# A helical minibinder against an actinomycete methylated-DNA--protein-cysteine methyltransferase

Target, methylated-DNA--protein-cysteine methyltransferase from Actinomycetes: MTTRKLPDRGLTYRTVDSPVGSLTLAGVGGTLMRLEFDGQRRREPESPVRRVDEGAFPEAAAQLAAYFEGSLSHFRVDLHVAGTDFQQRVWAAVRSIPYGQTRSYAQIAEQIGSPGASRAVGSAVGRNPVPIIVPCHRVIGSSGVLTGYVGGVDRKKTLLAGERGWASRDPGVSRRPSSPPESRRPAAPAPH

Starting binder, a 64-residue minibinder: MSVEEFVRRYGLSSSGEPPPEFDEEEKAILAKTLKWFLRREKNLPPGLREAIERYIERYDPERR

The predicted pose of the binder on its target:
Amino acid sequence: MTTRKLPDRGLTYRTVDSPVGSLTLAGVGGTLMRLEFDGQRRREPESPVRRVDEGAFPEAAAQLAAYFEGSLSHFRVDLHVAGTDFQQRVWAAVRSIPYGQTRSYAQIAEQIGSPGASRAVGSAVGRNPVPIIVPCHRVIGSSGVLTGYVGGVDRKKTLLAGERGWASRDPGVSRRPSSPPESRRPAAPAPH
Amino acid sequence: MSVEEFVRRYGLSSSGEPPPEFDEEEKAILAKTLKWFLRREKNLPPGLREAIERYIERYDPERR
């Protein structure tokens, strides 16, 4: 079993302003590993060493600004997210959800080859260490209900509404009906 | 940023009206985004800044 928590030593931290409040970025060697909302409940103990560098993660900071301006629909940020094999598959599927679209937990479960695992998918979605960039706000209940979000339901609504509104303003941004990228049958009966 | 590009991106009319398809929550969210935008952007044409400020005044639930 791989480690279930982020490295807690040597992290560099940066804050950026946003329409949804202050965002804290953290990582190592230019690789982003965490994004936290202001007031978000921490799942990990604070790092015993905290280095603040307001110039860190310049690509992530610039792309977050462009995202909130409505001029960026696809993040290209170097990420390292630690998690189990199942979590990694869930987060990869979440990253594939296009801007302005949503998927249900069941659709994610099917996409990763684990139909019927919707509850486990929900748990993995809630443990996403880099929200927004890994767009877990785009995963919703099958009835359309917003059942939870690491940054709170109000932020989830804000992100979804912004994507819906800004997508309609730029002709180059796709607003196709929510459908996953071409899904493929899992090639192997892989365990978690 | 040009006035034309701004109008396309945010959908404000020259009178500062939101896109007609926005509901009240979306109008409020746009106001929050425009406030954040004004904190970042220092070199807006005066007419554009005024239009943005009028929008915020009307639709920001936190503004007096």

## The site and the starting interface

The target is a DNA repair protein that removes alkyl groups from damaged guanine by transferring them to one of its own cysteines. Every structure and every binding outcome described here is computed; none has been measured.

The binder meets a surface with several characters. One end offers the target's Asp17, Ser18 and Pro19, with Ala65, Phe68 and Glu69 from a nearby helix. Another helix contributes Thr158, Ala161, Gly162, Arg164 and Trp166, and the loop beyond it carries Arg169. The site therefore mixes acidic, basic and greasy patches.

In the starting model, most contacts come from the binder's helix 2. Its Trp36 lies against Asp17, Ser18, Pro19, Ala65, Phe68 and Glu69, and its side chain hydrogen-bonds to the backbone of Asp17. Arg39 and Arg40 form salt bridges with the target's Asp17 and Glu69, and Glu26 forms one with Arg164. Ile29 and Leu30 rest on Trp166. From helix 1, Tyr10 touches Glu69 and Trp166. Each variant below is compared with the baseline, meaning the best design so far.

## T33V + W36M

This variant changes two helix 2 residues, Thr33 and Trp36. It is predicted to impair binding severely, and the baseline stays. Thr33 touches the target's Pro19, while Trp36 covers the Asp17 to Glu69 patch. The model gives no reliable placement for the variant, so its new contacts cannot be read. A likely factor is that methionine is smaller than tryptophan and cannot replace its side-chain hydrogen bond, though T33V may contribute.

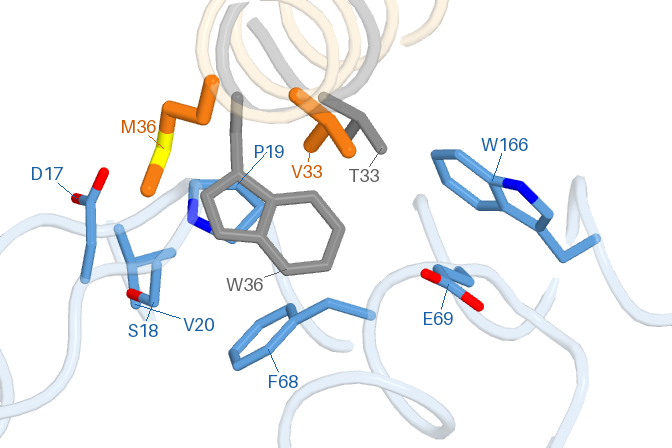
Close-up of W36M and T33V laid onto the earlier design's pose, with the old side chains gray, the new ones orange and target residues, including Asp17, Pro19, Phe68 and Glu69, blue. These views use one predicted model apiece and draw its polar contacts as dashes; only those that persist from model to model count as bonds in the text.

## E21G + W36Y

Here Glu21, in the loop before helix 2, becomes glycine, and Trp36 becomes tyrosine. Predicted affinity is plainly lower, so the baseline is unchanged. Glu21 only grazes the target's Arg169 beforehand, whereas Trp36 makes broad contact. Tyrosine keeps an aromatic ring and a polar group but is smaller, which may leave the patch less well covered. The variant's pose is uncertain, and the two edits cannot be separated.

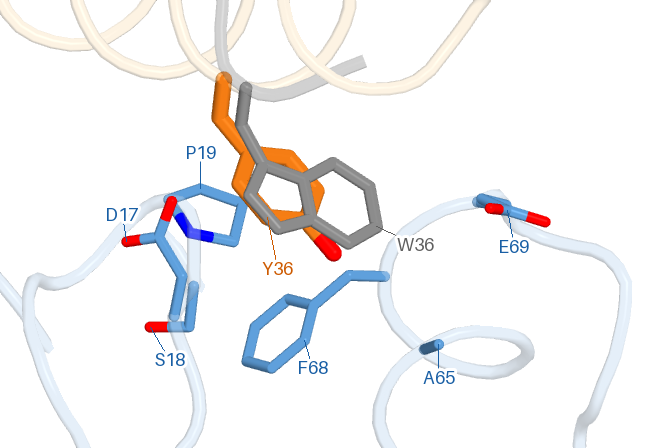
Close-up of W36Y, with the target's Asp17, Ser18, Pro19, Ala65, Phe68 and Glu69.

## S14P + I29V

Ser14 sits in the loop after helix 1 and Ile29 on helix 2. The pair is predicted to improve binding, and both edits pass into the baseline. Position 14 has no steady target contact before or after. At position 29, isoleucine touches Thr158 and Trp166; valine instead touches Thr158, Ala161 and Gly162. The smaller side chain may suit the small residues there. Elsewhere, the binder's Asp23 and Glu25 gain salt bridges with Arg164, while contacts from Glu25 to Lys157 and from Thr33 to Pro19 disappear. Which edit matters more is not resolved.

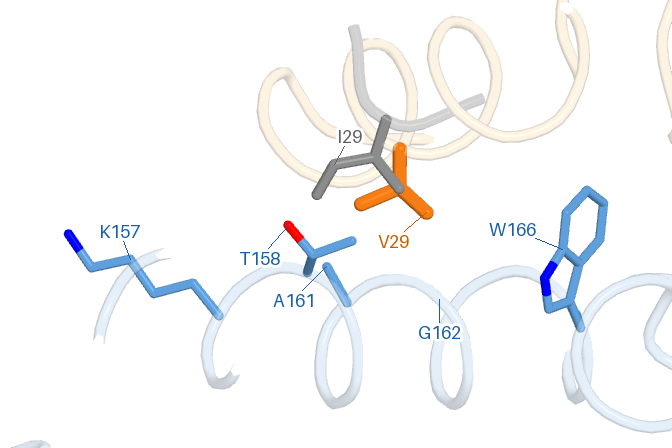
Close-up of I29V, with the target's Lys157, Thr158, Ala161, Gly162 and Trp166.

## V3L + E21D

Val3 lies on helix 1, and Glu21 in the loop before helix 2. Together, V3L and E21D raise predicted affinity, and the baseline now includes both. Residue 3 makes no steady contact in either form. Residue 21 goes from grazing Ser168 and Arg169 to a salt bridge with Arg169, a natural pairing of opposite charges. The binder's Met1 also gains a backbone hydrogen bond to Glu69, and Phe6 gains contact with Trp166. The salt bridge plausibly helps, but V3L is not ruled out as a contributor.

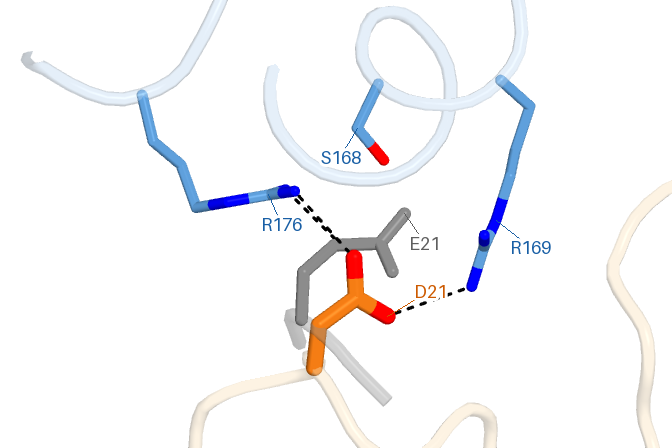
Close-up of E21D, with the target's Ser168, Arg169 and Arg176.

## M1H + W36Q

This variant alters the binder's first residue and Trp36. The prediction is far weaker binding, leaving the baseline as it was. Met1 contacts the target's Glu69 through both its side chain and a backbone hydrogen bond; Trp36 spans the neighboring patch. No dependable pose emerges to show what replaces them. Glutamine is polar and much smaller than tryptophan, so lost greasy contact is a reasonable inference, with M1H as a possible second cause.

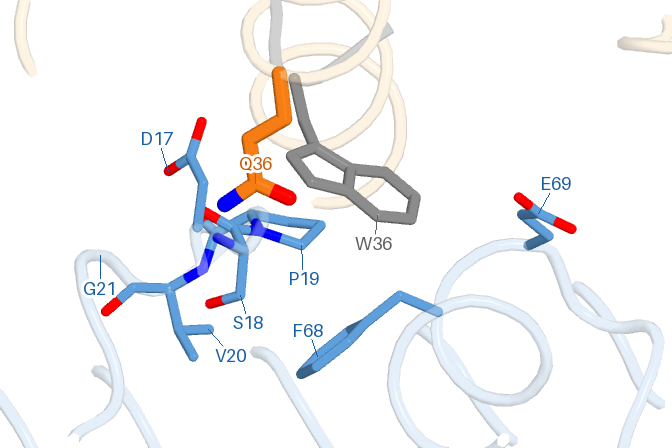
Close-up of W36Q laid onto the earlier design's pose, with target residues including Asp17, Ser18, Pro19, Phe68 and Glu69.

## Y10W + E26D

Tyr10 on helix 1 becomes tryptophan, and Glu26 on helix 2 becomes aspartate. Binding is predicted to be much poorer, and neither edit is kept. In the baseline, the Tyr10 side chain hydrogen-bonds to the backbone of Gly70 and touches Trp166 and Arg169. Glu26 pairs with Arg164 and rests on Ala161 and Gly165. Aspartate retains the charge but is shorter, and tryptophan is bulkier than tyrosine; either change could disturb a fitted contact. The modelled pose is too uncertain to tell which does.

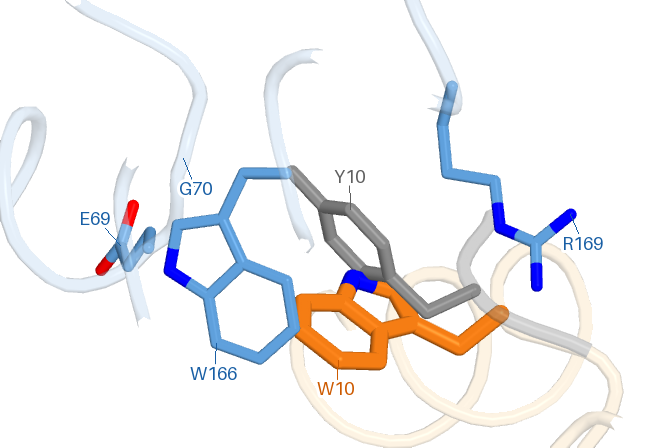
Close-up of Y10W laid onto the earlier design's pose, with the target's Glu69, Gly70, Trp166 and Arg169.

## L12P + K27R + L38M

One edit falls in the loop after helix 1 and two on helix 2. Despite their modest appearance, the predicted loss of affinity is large, and the baseline stands. None of Leu12, Lys27 or Leu38 has a steady target contact, and the variant has no trustworthy pose. The contacts therefore do not explain this result, nor do they show which edit is responsible.

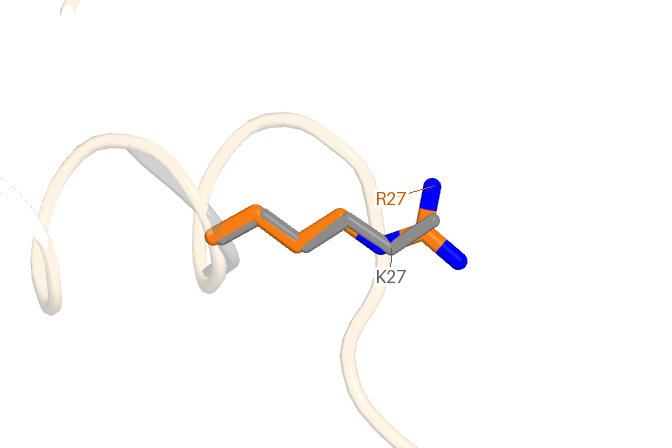
Close-up of K27R laid onto the earlier design's pose, where no target residue is close enough to be drawn.

## D21E + T33F

Asp21 returns to glutamate, and Thr33 becomes phenylalanine. The variant is predicted to bind less well, so the baseline holds. Glu21 keeps the salt bridge with Arg169. Phe33 touches Pro19, Phe68, Gly162 and Trp166, more residues than threonine does. Yet the whole pose shifts, and the contacts of Met1 and Phe6 with the target weaken: the backbone hydrogen bond from Met1 to Glu69 is gone, as is Phe6's contact with Glu69 and Trp166. The larger ring may gain local contact at the expense of the wider fit.

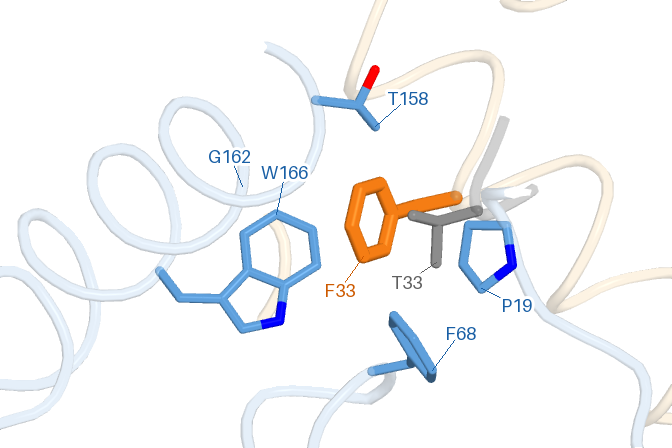
Close-up of T33F, with the target's Pro19, Phe68, Thr158, Gly162 and Trp166.

## D21E + W36Y

The same loop edit now accompanies tyrosine at position 36. Predicted affinity is far lower, and the baseline does not change. Asp21 holds Arg169 in the baseline, and Trp36 covers its usual patch from Asp17 to Glu69. The variant's placement is unreliable, so neither contact can be followed. As with the earlier tyrosine variant, a smaller side chain in place of tryptophan is a plausible cause, though D21E is present too.

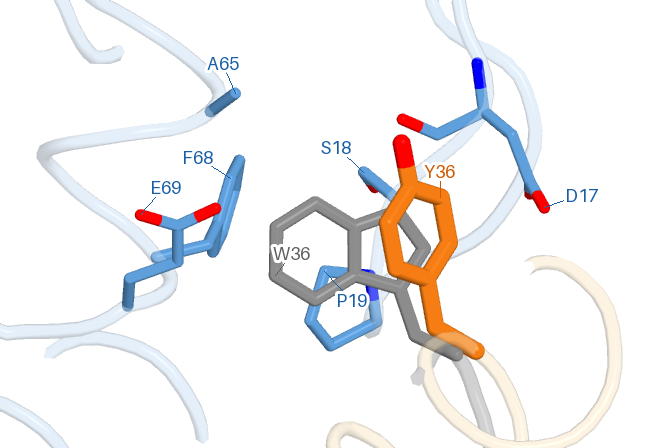
Close-up of W36Y laid onto the earlier design's pose, with the target's Asp17, Ser18, Pro19, Ala65, Phe68 and Glu69.

## D21E + K27I + V29I

Besides D21E, this variant puts isoleucine at positions 27 and 29 of helix 2. It is predicted to impair binding greatly, and all three edits are dropped. Val29 touches Thr158, Ala161 and Gly162, while Lys27 has no steady contact with the target. The extra bulk of isoleucine may suit the small residues around position 29 less well, but K27I also swaps a charge for a greasy side chain. Without a confident pose, the causes stay tangled.

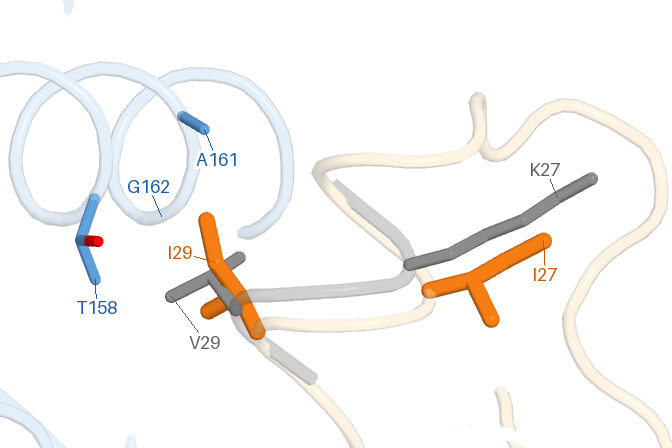
Close-up of V29I and K27I, with the target's Thr158, Ala161 and Gly162.

## R9S + R40Y

Arg9 on helix 1 becomes serine, and Arg40 on helix 2 becomes tyrosine. The model predicts a large drop in affinity; the baseline remains. Arg9 only skims Ser71 and Arg169, but Arg40 forms a salt bridge with the target's Glu69. Tyrosine has no positive charge with which to replace that bridge, a likely part of the loss. The new pose is unclear, and R9S may also matter.

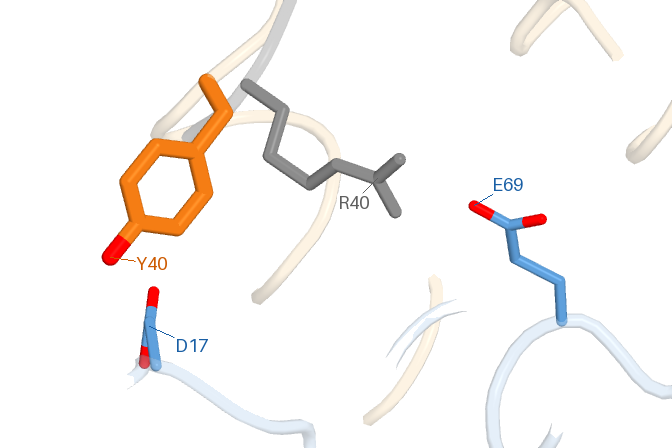
Close-up of R40Y laid onto the earlier design's pose, with the target's Asp17 and Glu69.

## D23Q + E26R

These edits replace two acids, one in the loop before helix 2 and one on the helix. Predicted binding falls sharply, and the baseline is retained. Asp23 and Glu26 both pair with the target's Arg164. Gln23 merely brushes it, and Arg26 instead hydrogen-bonds through its side chain to the backbone of Gly165. Removing negative charge, and adding positive charge, beside an arginine is probably unfavorable. Contacts from the binder's Phe6, Pro19 and Phe22 to Glu69, Arg169 and Gly165, respectively, are also lost.

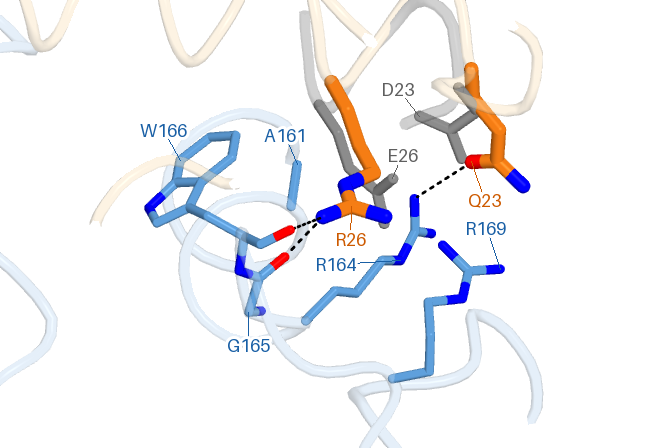
Close-up of E26R and D23Q, with the target's Ala161, Arg164, Gly165, Trp166 and Arg169.

## E26I + F37Y + R40N

All three edits sit on helix 2. The variant is predicted to bind far less well, and the baseline carries on unchanged. Glu26 pairs with Arg164, Arg40 pairs with Glu69, and Phe37 rests on Glu69. Isoleucine and asparagine are both uncharged, so neither salt bridge can be kept, which offers a simple partial explanation. The pose is not confidently predicted, and F37Y cannot be judged separately.

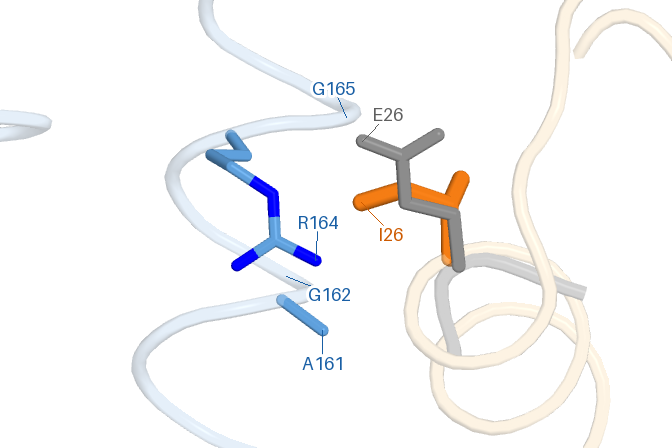
Close-up of E26I laid onto the earlier design's pose, with the target's Ala161, Gly162, Arg164 and Gly165.

## F6V + E26L + V29L

Phe6 lies on helix 1; Glu26 and Val29 lie on helix 2. Predicted affinity is much lower with these edits, and none is adopted. Val6 loses Phe6's contact with Glu69 and Trp166. Leu26 still touches Ala161 and Gly165 but gives up the salt bridge with Arg164. Leu29 touches Thr158, Ala161 and Trp166, no longer Gly162. Lost aromatic surface and lost charge both plausibly contribute. The backbone hydrogen bond from Met1 to Glu69 vanishes as well.

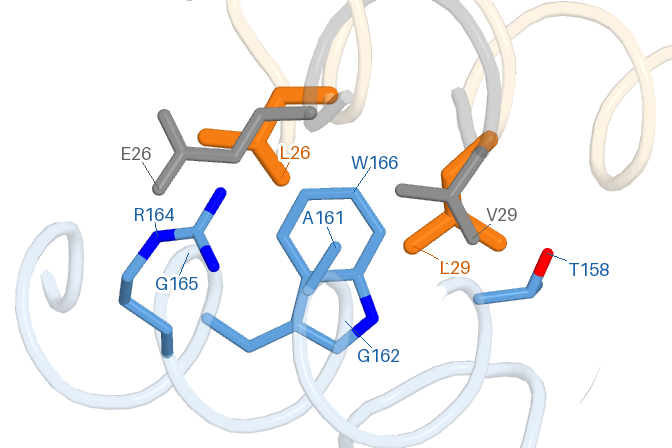
Close-up of V29L and E26L, with the target's Thr158, Ala161, Gly162, Arg164, Gly165 and Trp166.

## F22I + R40F

Phe22, in the loop before helix 2, becomes isoleucine, while Arg40 becomes phenylalanine. A severe loss of binding is predicted, so the baseline persists. Phe22 lies against Gly165 and Trp166, and Arg40 pairs with Glu69. Phenylalanine cannot supply the positive charge at position 40, and isoleucine removes an aromatic ring at 22. Either may contribute, but the absence of a firm pose prevents a finer reading.

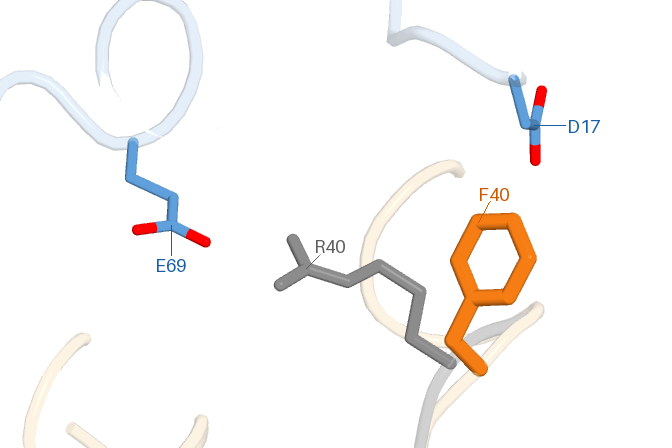
Close-up of R40F laid onto the earlier design's pose, with the target's Asp17 and Glu69.

## T33I + F37N

Two neighboring contact positions on helix 2 change here. The variant's predicted affinity is far below the baseline's, and the baseline is kept. Thr33 touches Pro19 and Trp166, and Phe37 rests on Glu69. Asparagine is smaller and more polar than phenylalanine, so it probably covers less surface. How isoleucine sits at position 33 is unknown, because the model has no settled pose, and its share of the loss is open.

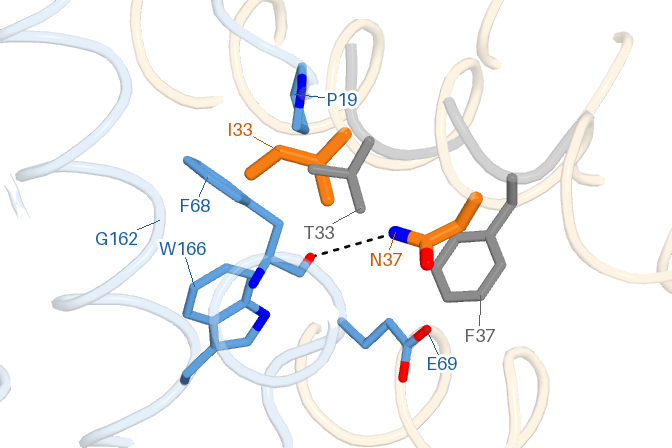
Close-up of T33I and F37N, with the target's Pro19, Phe68, Glu69, Gly162 and Trp166.

## E4L + L12P + E41D

Glu4 is on helix 1, Leu12 in the loop after it, and Glu41 in the loop after helix 2. The combination is predicted to improve binding, and all three edits join the baseline. None of these positions has a steady target contact before or after, so the interface does not explain the gain. An effect on the binder's own fold is possible but not shown. L12P also appears in the much weaker variant with K27R and L38M, so its effect may depend on its companions.

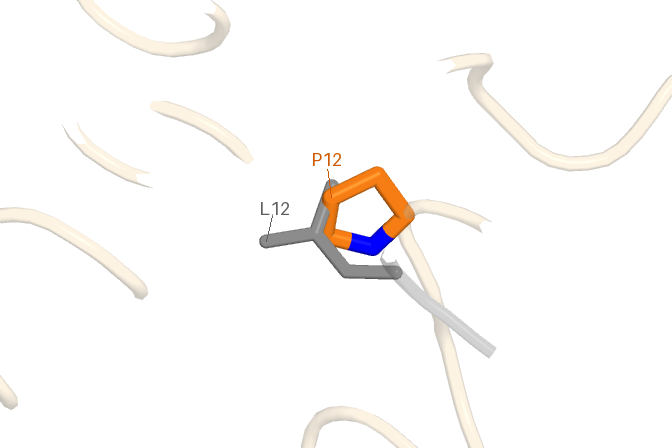
Close-up of L12P, where no target residue is close enough to be drawn.

## The resulting design

This last baseline is the best design overall. It carries V3L, E4L, L12P, S14P, E21D, I29V and E41D, and its predicted affinity is far higher than the starting binder's. Of the seven changed residues, only Asp21 and Val29 touch the target in the final model.

Final binder: MSLLEFVRRYGPSPSGEPPPDFDEEEKAVLAKTLKWFLRRDKNLPPGLREAIERYIERYDPERR

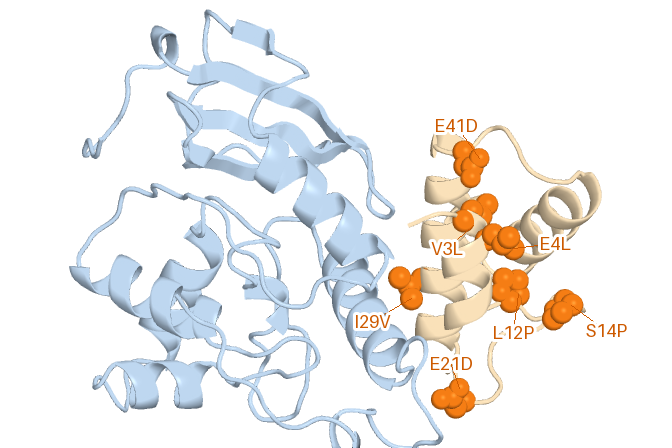
The whole final complex, with the target pale blue, the binder pale orange and the side chains that differ from the start shown as orange spheres.

## What this target wants from a binder

The predictions favor a large aromatic anchor facing the target's Asp17, Pro19, Phe68 and Glu69. Tryptophan at binder position 36 fills that role, and every variant with methionine, glutamine or tyrosine there ranks lower, although always alongside another edit.

Charge should complement the target. Acids at binder positions 23, 25 and 26 face Arg164, and an acid at 21 faces Arg169. Arginines at 39 and 40 answer Asp17 and Glu69. All variants that remove the charge at 26 or 40 fare much worse in prediction, and the shorter aspartate at 26 also appears in a poor variant. Aspartate at 21 is favored, though glutamate can still form its salt bridge.

Around Trp166, the final model uses Phe6, Tyr10, Phe22 and Leu30, so aromatic and greasy side chains look suitable. Next to Ala161 and Gly162, a compact valine at 29 is the favored choice; isoleucine and leucine accompany weaker predictions, but never as isolated replacements for valine. At 33, threonine is the safest choice, since valine, isoleucine and phenylalanine all appear in poorer variants.

The predictions advise against shrinking the anchor, losing or reversing charges opposite Arg164 and Glu69, and adding bulk merely to gain local contacts. Positions away from the interface also deserve care: edits there accompany both gains and losses that the contacts cannot explain.